The target was the putative Se/S carrier protein-like domain-containing protein from Bacillota.

Target sequence: MNLDSYYVATFYSTNYALKCEKILKTKNLNIKLIPVPRQVSSNCGLAARFSPECLSIFLDLCKEGTIEVEGVYSVEKDGKSLTFTELDLT

Starting binder sequence: GPSLSPGELKELKKDFKILAKASPDEAEDAIENSLEIFIAEGFADLYAELLIENFPKHKKYVLKKKKELEAAAAAQ

All structures and outcomes here were predicted by computer rather than measured.

## Step 1: E26D

The binder bearing the loop swap E26D was predicted to stick to the target about as well as the starting design, which remained the incumbent. Glutamate had formed salt bridges with target K25 and K32 but lay near the like-charged target E21. The shorter aspartate escaped E21 and kept only the K32 bridge, so the relief and the loss may have cancelled.

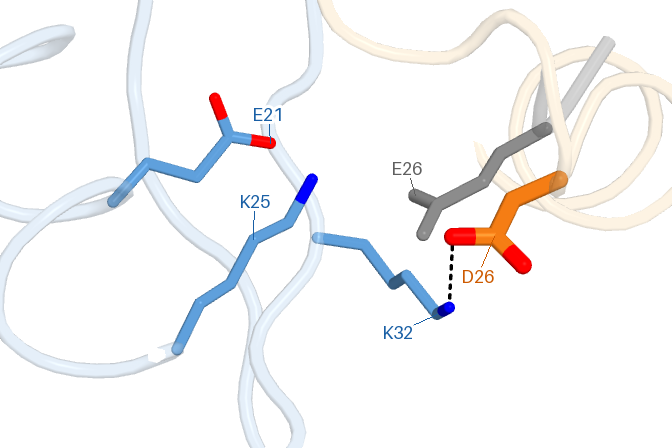
E26D is shown with the old side chain in gray, the new one in orange, and target E21, K25 and K32 in blue. Dashes in these pictures mark polar contacts in a single prediction; the text counts only contacts that most of the models share.

## Step 2: D15E and N33Y

After D15E in helix 1 and N33Y in helix 2, the modelled binder held on about as tightly as the incumbent. Position 15 still rested against target G45. Tyrosine spread across target K32, I34 and R49 but gave up asparagine's hydrogen bond to R49, perhaps an even trade. Neither swap was kept.

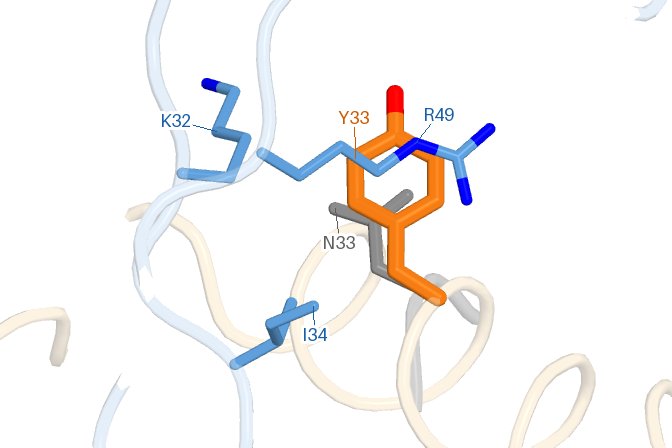
N33Y is shown with target K32, I34 and R49.

## Step 3: D15E, I18R and E41N

D15E and I18R in helix 1, with E41N in helix 2, were flagged for a predicted affinity loss and discarded. The variant could not be placed reliably, so its contacts were unknown. Plausibly, arginine suited the hydrophobic target L46 less well than isoleucine had, or removing an acid beside target R38 was costly.

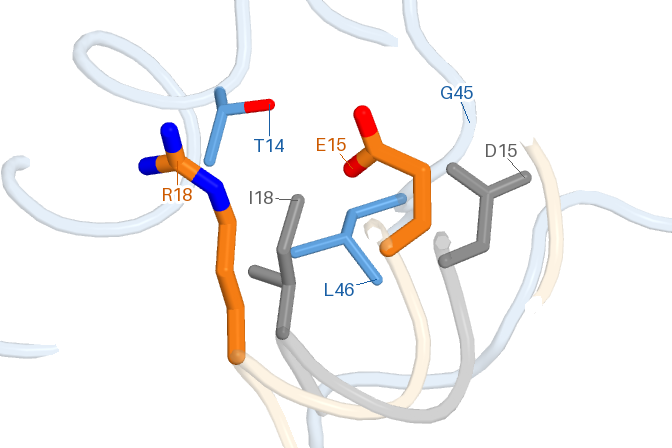
D15E and I18R are laid onto the earlier design's pose beside target T14, G45 and L46.

## Step 4: S23N and F43Y

All told, the S23N and F43Y variant was predicted to bind more strongly, and it became the incumbent. In the loop after helix 1, serine had only grazed target E21, whereas asparagine's longer amide hydrogen-bonded to target E21 and K25. In helix 3, tyrosine preserved an aromatic face against target R38. Elsewhere, binder I18 gained contact with target T14 and L18, and binder E41 bonded to the backbone of target Q39. Either swap could have been responsible.

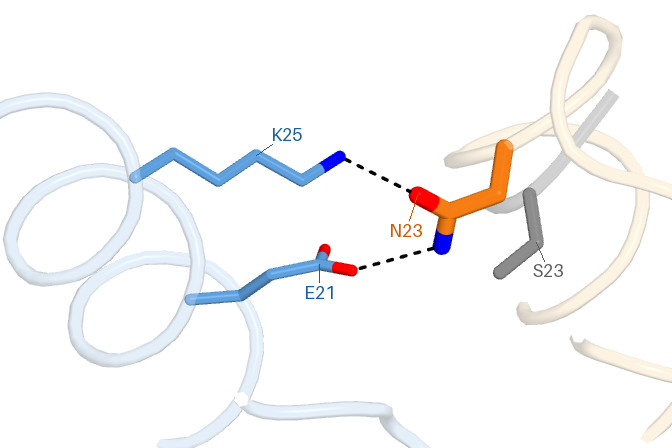
S23N is shown with target E21 and K25.

## Step 5: D29E and E41D

Together, the helix 2 swaps D29E and E41D lowered predicted affinity and were set aside. Position 29 kept its salt bridge to target K32. Binder E41 had lain against target P37, R38 and Q39, but aspartate retained only the hydrogen bond to the R38 backbone. Binder I37 also lost touch with target L82, suggesting a looser fit at this end of the helix in this particular design.

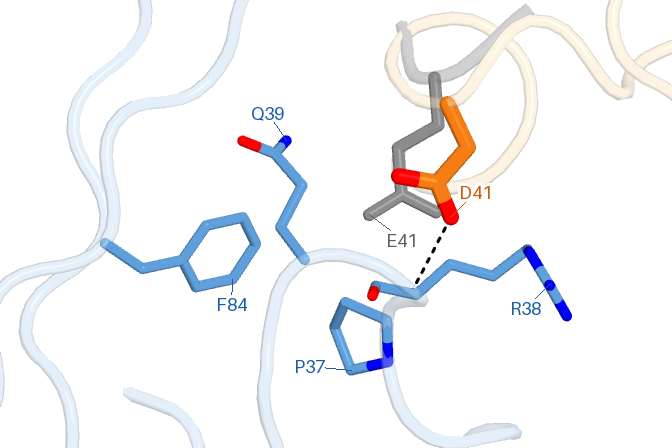
E41D is shown with target P37, R38, Q39 and F84.

## Step 6: E41K

The binder bearing E41K was predicted to stick far worse than the incumbent and was rejected. No dependable bound arrangement emerged, but the lone swap tied the loss to position 41. Lysine put a positive charge where an acid had sat beside target R38, and it could not accept backbone hydrogen bonds as a carboxylate can. Both effects probably hurt.

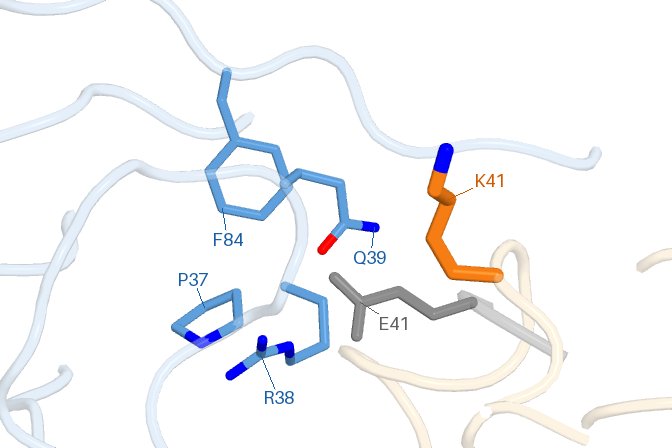
E41K is shown with target P37, R38, Q39 and F84.

## Step 7: Y43L

After Y43L in helix 3, the modelled binder held on more loosely than the incumbent, so tyrosine stayed. Leucine still met target R38, but binder I18 lost contact with target L18, and binder E41 no longer nestled against target Q39. An aromatic ring can engage arginine's flat, charged end in a way leucine cannot, which may explain the preference.

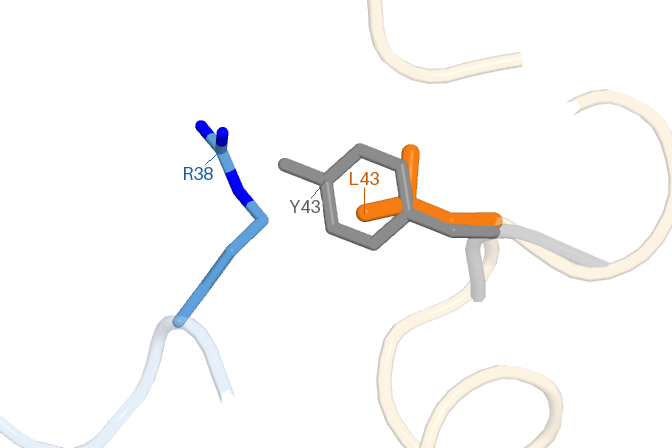
Y43L is shown with target R38.

## Step 8: D15Q, D29Y and Q76Y

The combination of D15Q, D29Y and Q76Y was flagged for a large predicted affinity loss and dropped. Binder D15 had rested on target G45, D29 had paired with target K32, and the terminal Q76 had brushed target K77 and G79. The swaps removed negative charge and added bulk, but the variant's placement was too uncertain to show what mattered.

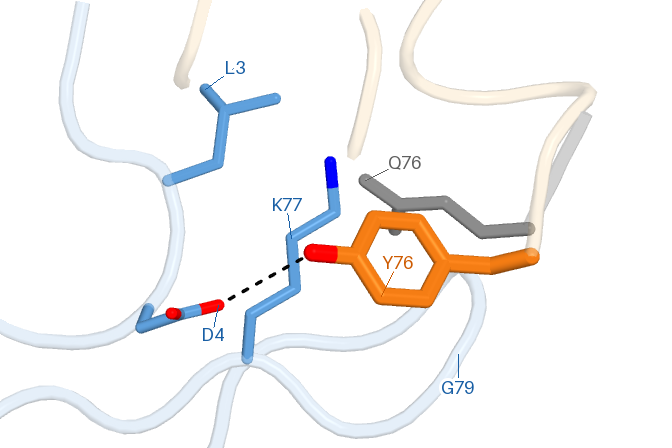
Q76Y is shown with target L3, D4, K77 and G79.

## Step 9: I18L, A22Q and F38L

Overall, the variant with I18L and A22Q in helix 1 and F38L in helix 2 was computed to bind far more weakly, and it was not kept. Binder I18 had fitted among target T14, L18 and L46, A22 had skimmed target L18 and E21, and F38 had covered target P35. Altered side-chain shapes may have spoiled the fit, though no trustworthy complex was available to check.

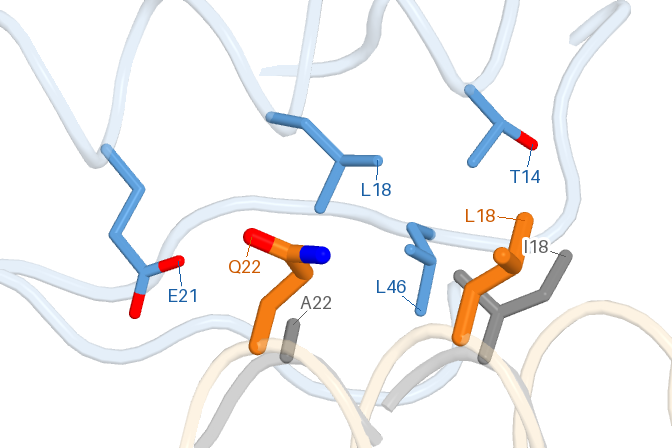
I18L and A22Q are shown with target T14, L18, E21 and L46.

## Step 10: E26D, D29E and F38G

The effect of E26D, D29E and F38G was to raise predicted affinity greatly, and all three entered the incumbent. Binder D26 kept the salt bridge to target K32 while escaping target E21, and E29 leaned on K32 without a bridge. Glycine gave up phenylalanine's contact with target P35.

Neighbours along helix 2 found new partners: binder S34 met target P35, N33 met target I34, and E36 hydrogen-bonded to target Y6. Binder N23, however, lost its hydrogen bonds to the target. Removing the bulky ring may have let the helix settle differently. E26D alone had been neutral earlier, but no variant isolated F38G, so the credit belonged to the set.

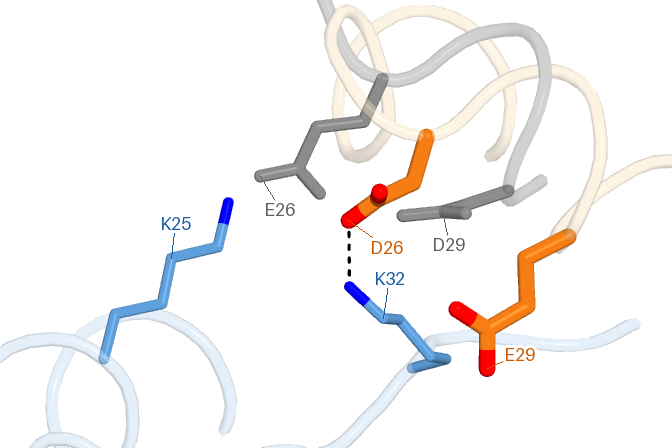
E26D and D29E are shown with target K25 and K32.

## Step 11: D15E, F16Y and A22R

The binder bearing D15E, F16Y and A22R, all in helix 1, was expected to stick far worse than the incumbent and was rejected. Binder E15 added a hydrogen bond to the backbone of target G45, and Y16 stayed on target P35. Arginine bridged to target E21 but approached the positive target K25, while binder I18 lost target T14 and L18. The new polar contacts apparently could not offset the repulsion or disturbed packing.

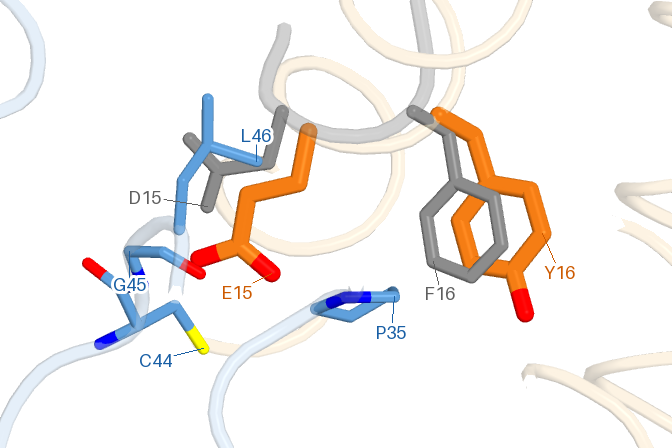
D15E and F16Y are shown with target P35, C44, G45 and L46.

## Step 12: E36N and E41Q

After E36N and E41Q in helix 2, the modelled binder held on far more loosely, so both glutamates stayed. Binder E36 had formed salt bridges with target R49 and K77 and a hydrogen bond with target Y6; asparagine managed only a hydrogen bond to K77. Glutamine at 41 still bonded to the backbone of target R38, though not Q39. Losing negative charge opposite basic residues was the likely cause.

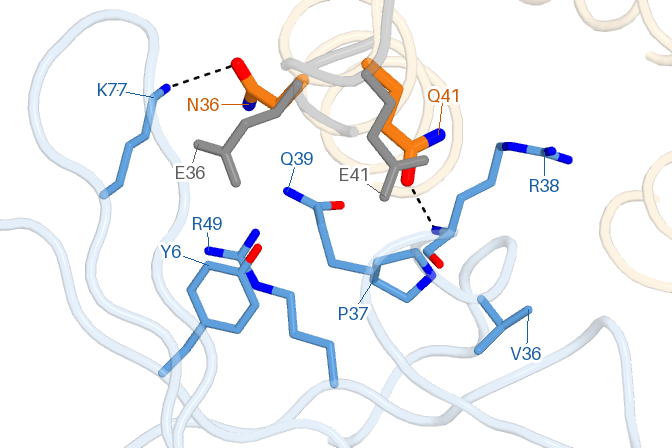
E41Q and E36N are shown with target Y6, P37, R38, Q39, R49 and K77.

## Step 13: F16I, E29A and Y47W

F16I, E29A and Y47W were flagged for a large drop in computed affinity and discarded. Isoleucine scarcely reached target P35, where phenylalanine had sat, and alanine all but left target K32. In helix 3, tryptophan maintained tyrosine's contact with target P35. Thinner packing at positions 16 and 29 offered one explanation, although the larger ring at 47 could also have contributed.

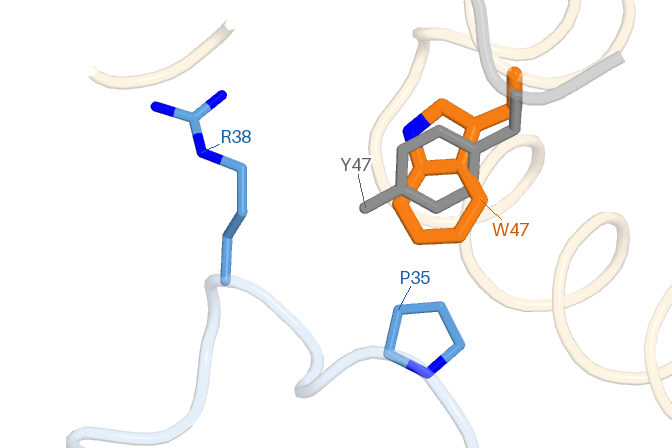
Y47W is shown with target P35 and R38.

## Step 14: I39V

All told, the I39V variant was predicted to bind much as before, and the incumbent stood. Neither side chain at this helix 2 position made lasting contact with the target, so trimming a carbon presumably left the interface undisturbed.

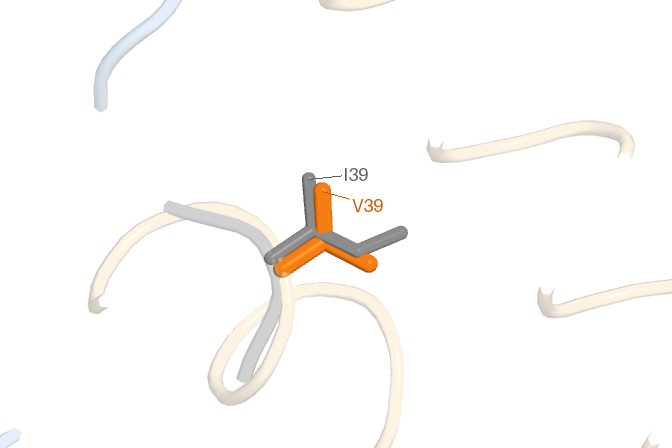
I39V is shown with no target residue close enough to be drawn.

## Step 15: A22T

A22T, in helix 1, left predicted affinity about unchanged and was not adopted. Threonine settled against target L33, which alanine had only brushed, and its backbone hydrogen-bonded to target K25. Meanwhile binder I18 lost target T14 and L18, and binder D26 lay less snugly on target K32. The local gains seemed to be repaid elsewhere.

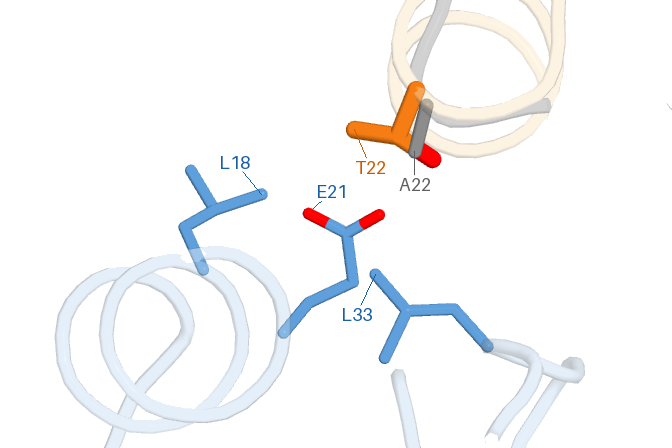
A22T is shown with target L18, E21 and L33.

## Step 16: F16W and I18M

The binder bearing F16W and I18M in helix 1 was predicted to stick worse than the incumbent and was dropped. Tryptophan still lay on target P35, but methionine kept only target T14, losing L18 and L46. Branched isoleucine probably filled that hydrophobic patch better than a flexible chain, though a cost from tryptophan could not be excluded.

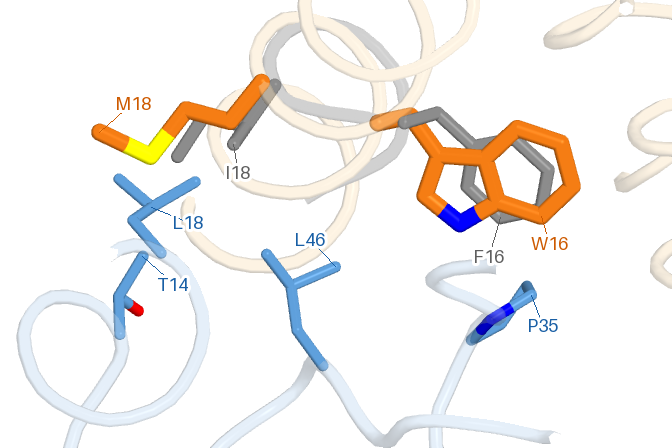
I18M and F16W are shown with target T14, L18, P35 and L46.

## Step 17: E41D

After E41D, the modelled binder held on more tightly and became the incumbent. Aspartate stayed against target R38 and bonded to its backbone, but gave up target P37 and Q39, so the contacts did not explain the gain. The same swap had been part of the losing variant in step 5. That variant lacked only E26D and F38G, suggesting that the best length for this acid depended on the rest of the interface.

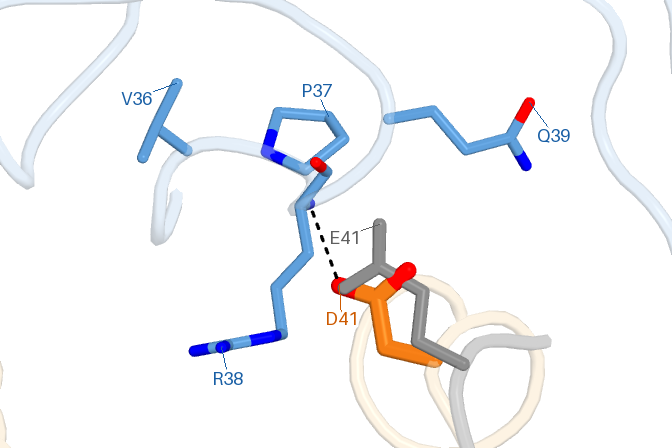
E41D is shown with target V36, P37, R38 and Q39.

## Step 18: S3P, E28D and I39V

S3P in the opening loop, with E28D and I39V in helix 2, was flagged as making little difference to predicted affinity, and none was kept. Positions 3 and 28 had no stable target partner before or after, and valine lost only a glancing contact with target K80.

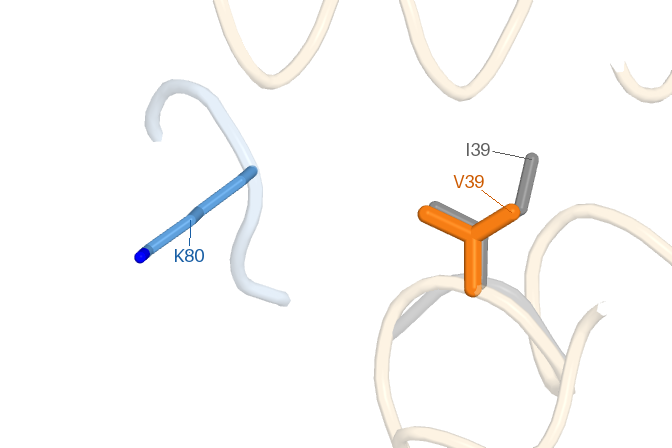
I39V is shown with target K80.

## Step 19: Q76G

On balance, the Q76G variant was computed to bind about as strongly as the incumbent, which stayed. Removing the last residue's side chain left only a faint contact with target G79, while the backbone of binder A22 gained a hydrogen bond to target K25. The terminal glutamine appeared to contribute little.

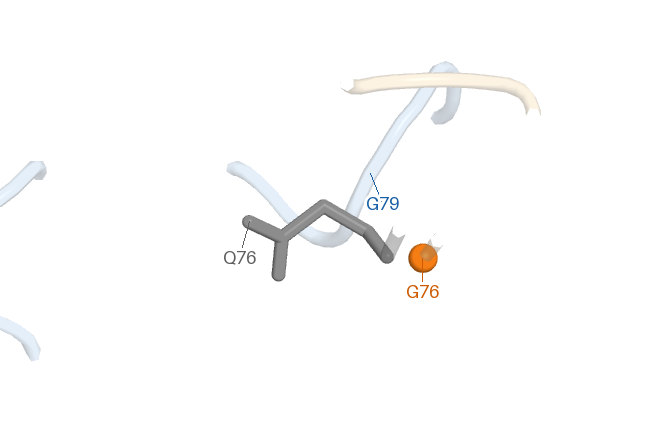
Q76G is shown with target G79.

## The final design and what the target favors

The best design came from step 17 and carried S23N, E26D, D29E, F38G, E41D and F43Y. It was predicted to bind far better than the start, with a confidently modelled interface.

Final binder sequence: GPSLSPGELKELKKDFKILAKANPDDAEEAIENSLEIGIADGYADLYAELLIENFPKHKKYVLKKKKELEAAAAAQ

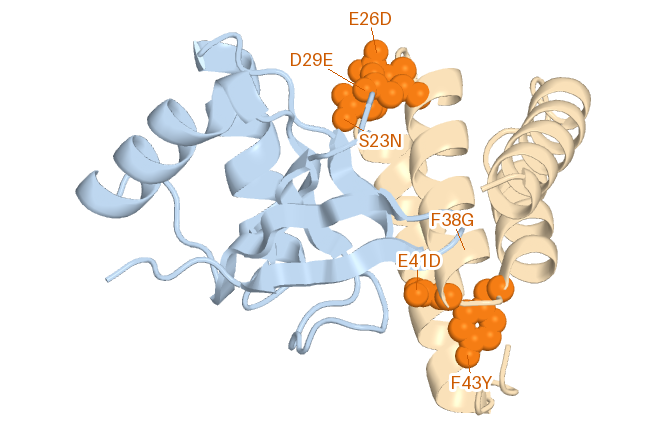
The final complex is shown with the target in pale blue, the binder in pale orange, and side chains that differ from the start as orange spheres.

The predictions favored binder acids facing the target's basic residues: D26 and E29 at K32, E36 at R49 and K77, and D41 at R38. The evidence was most direct at position 41, where lysine alone was very damaging and aspartate eventually outperformed glutamate.

They also favored a fitted hydrophobic surface. Binder I18 and L19 gathered around target L46, F16 and Y47 met target P35, and I37 lay against target I34 and P37, although L19 and I37 were never varied. Tyrosine at binder position 43 suited target R38 better than leucine. Glycine at binder position 38 and asparagine at 23 were supported only within combinations.

The changes to avoid, by these predictions, were reversing the charge at 41 and, on evidence from combined swaps, neutralizing interface acids, replacing F16 or I18, or putting long side chains at 22. The swaps tried at binder positions 3, 28 and 39, and glycine at 76, mattered little. Extra contacts did not guarantee better predicted binding; the favored designs kept complementary charges and hydrophobic packing together.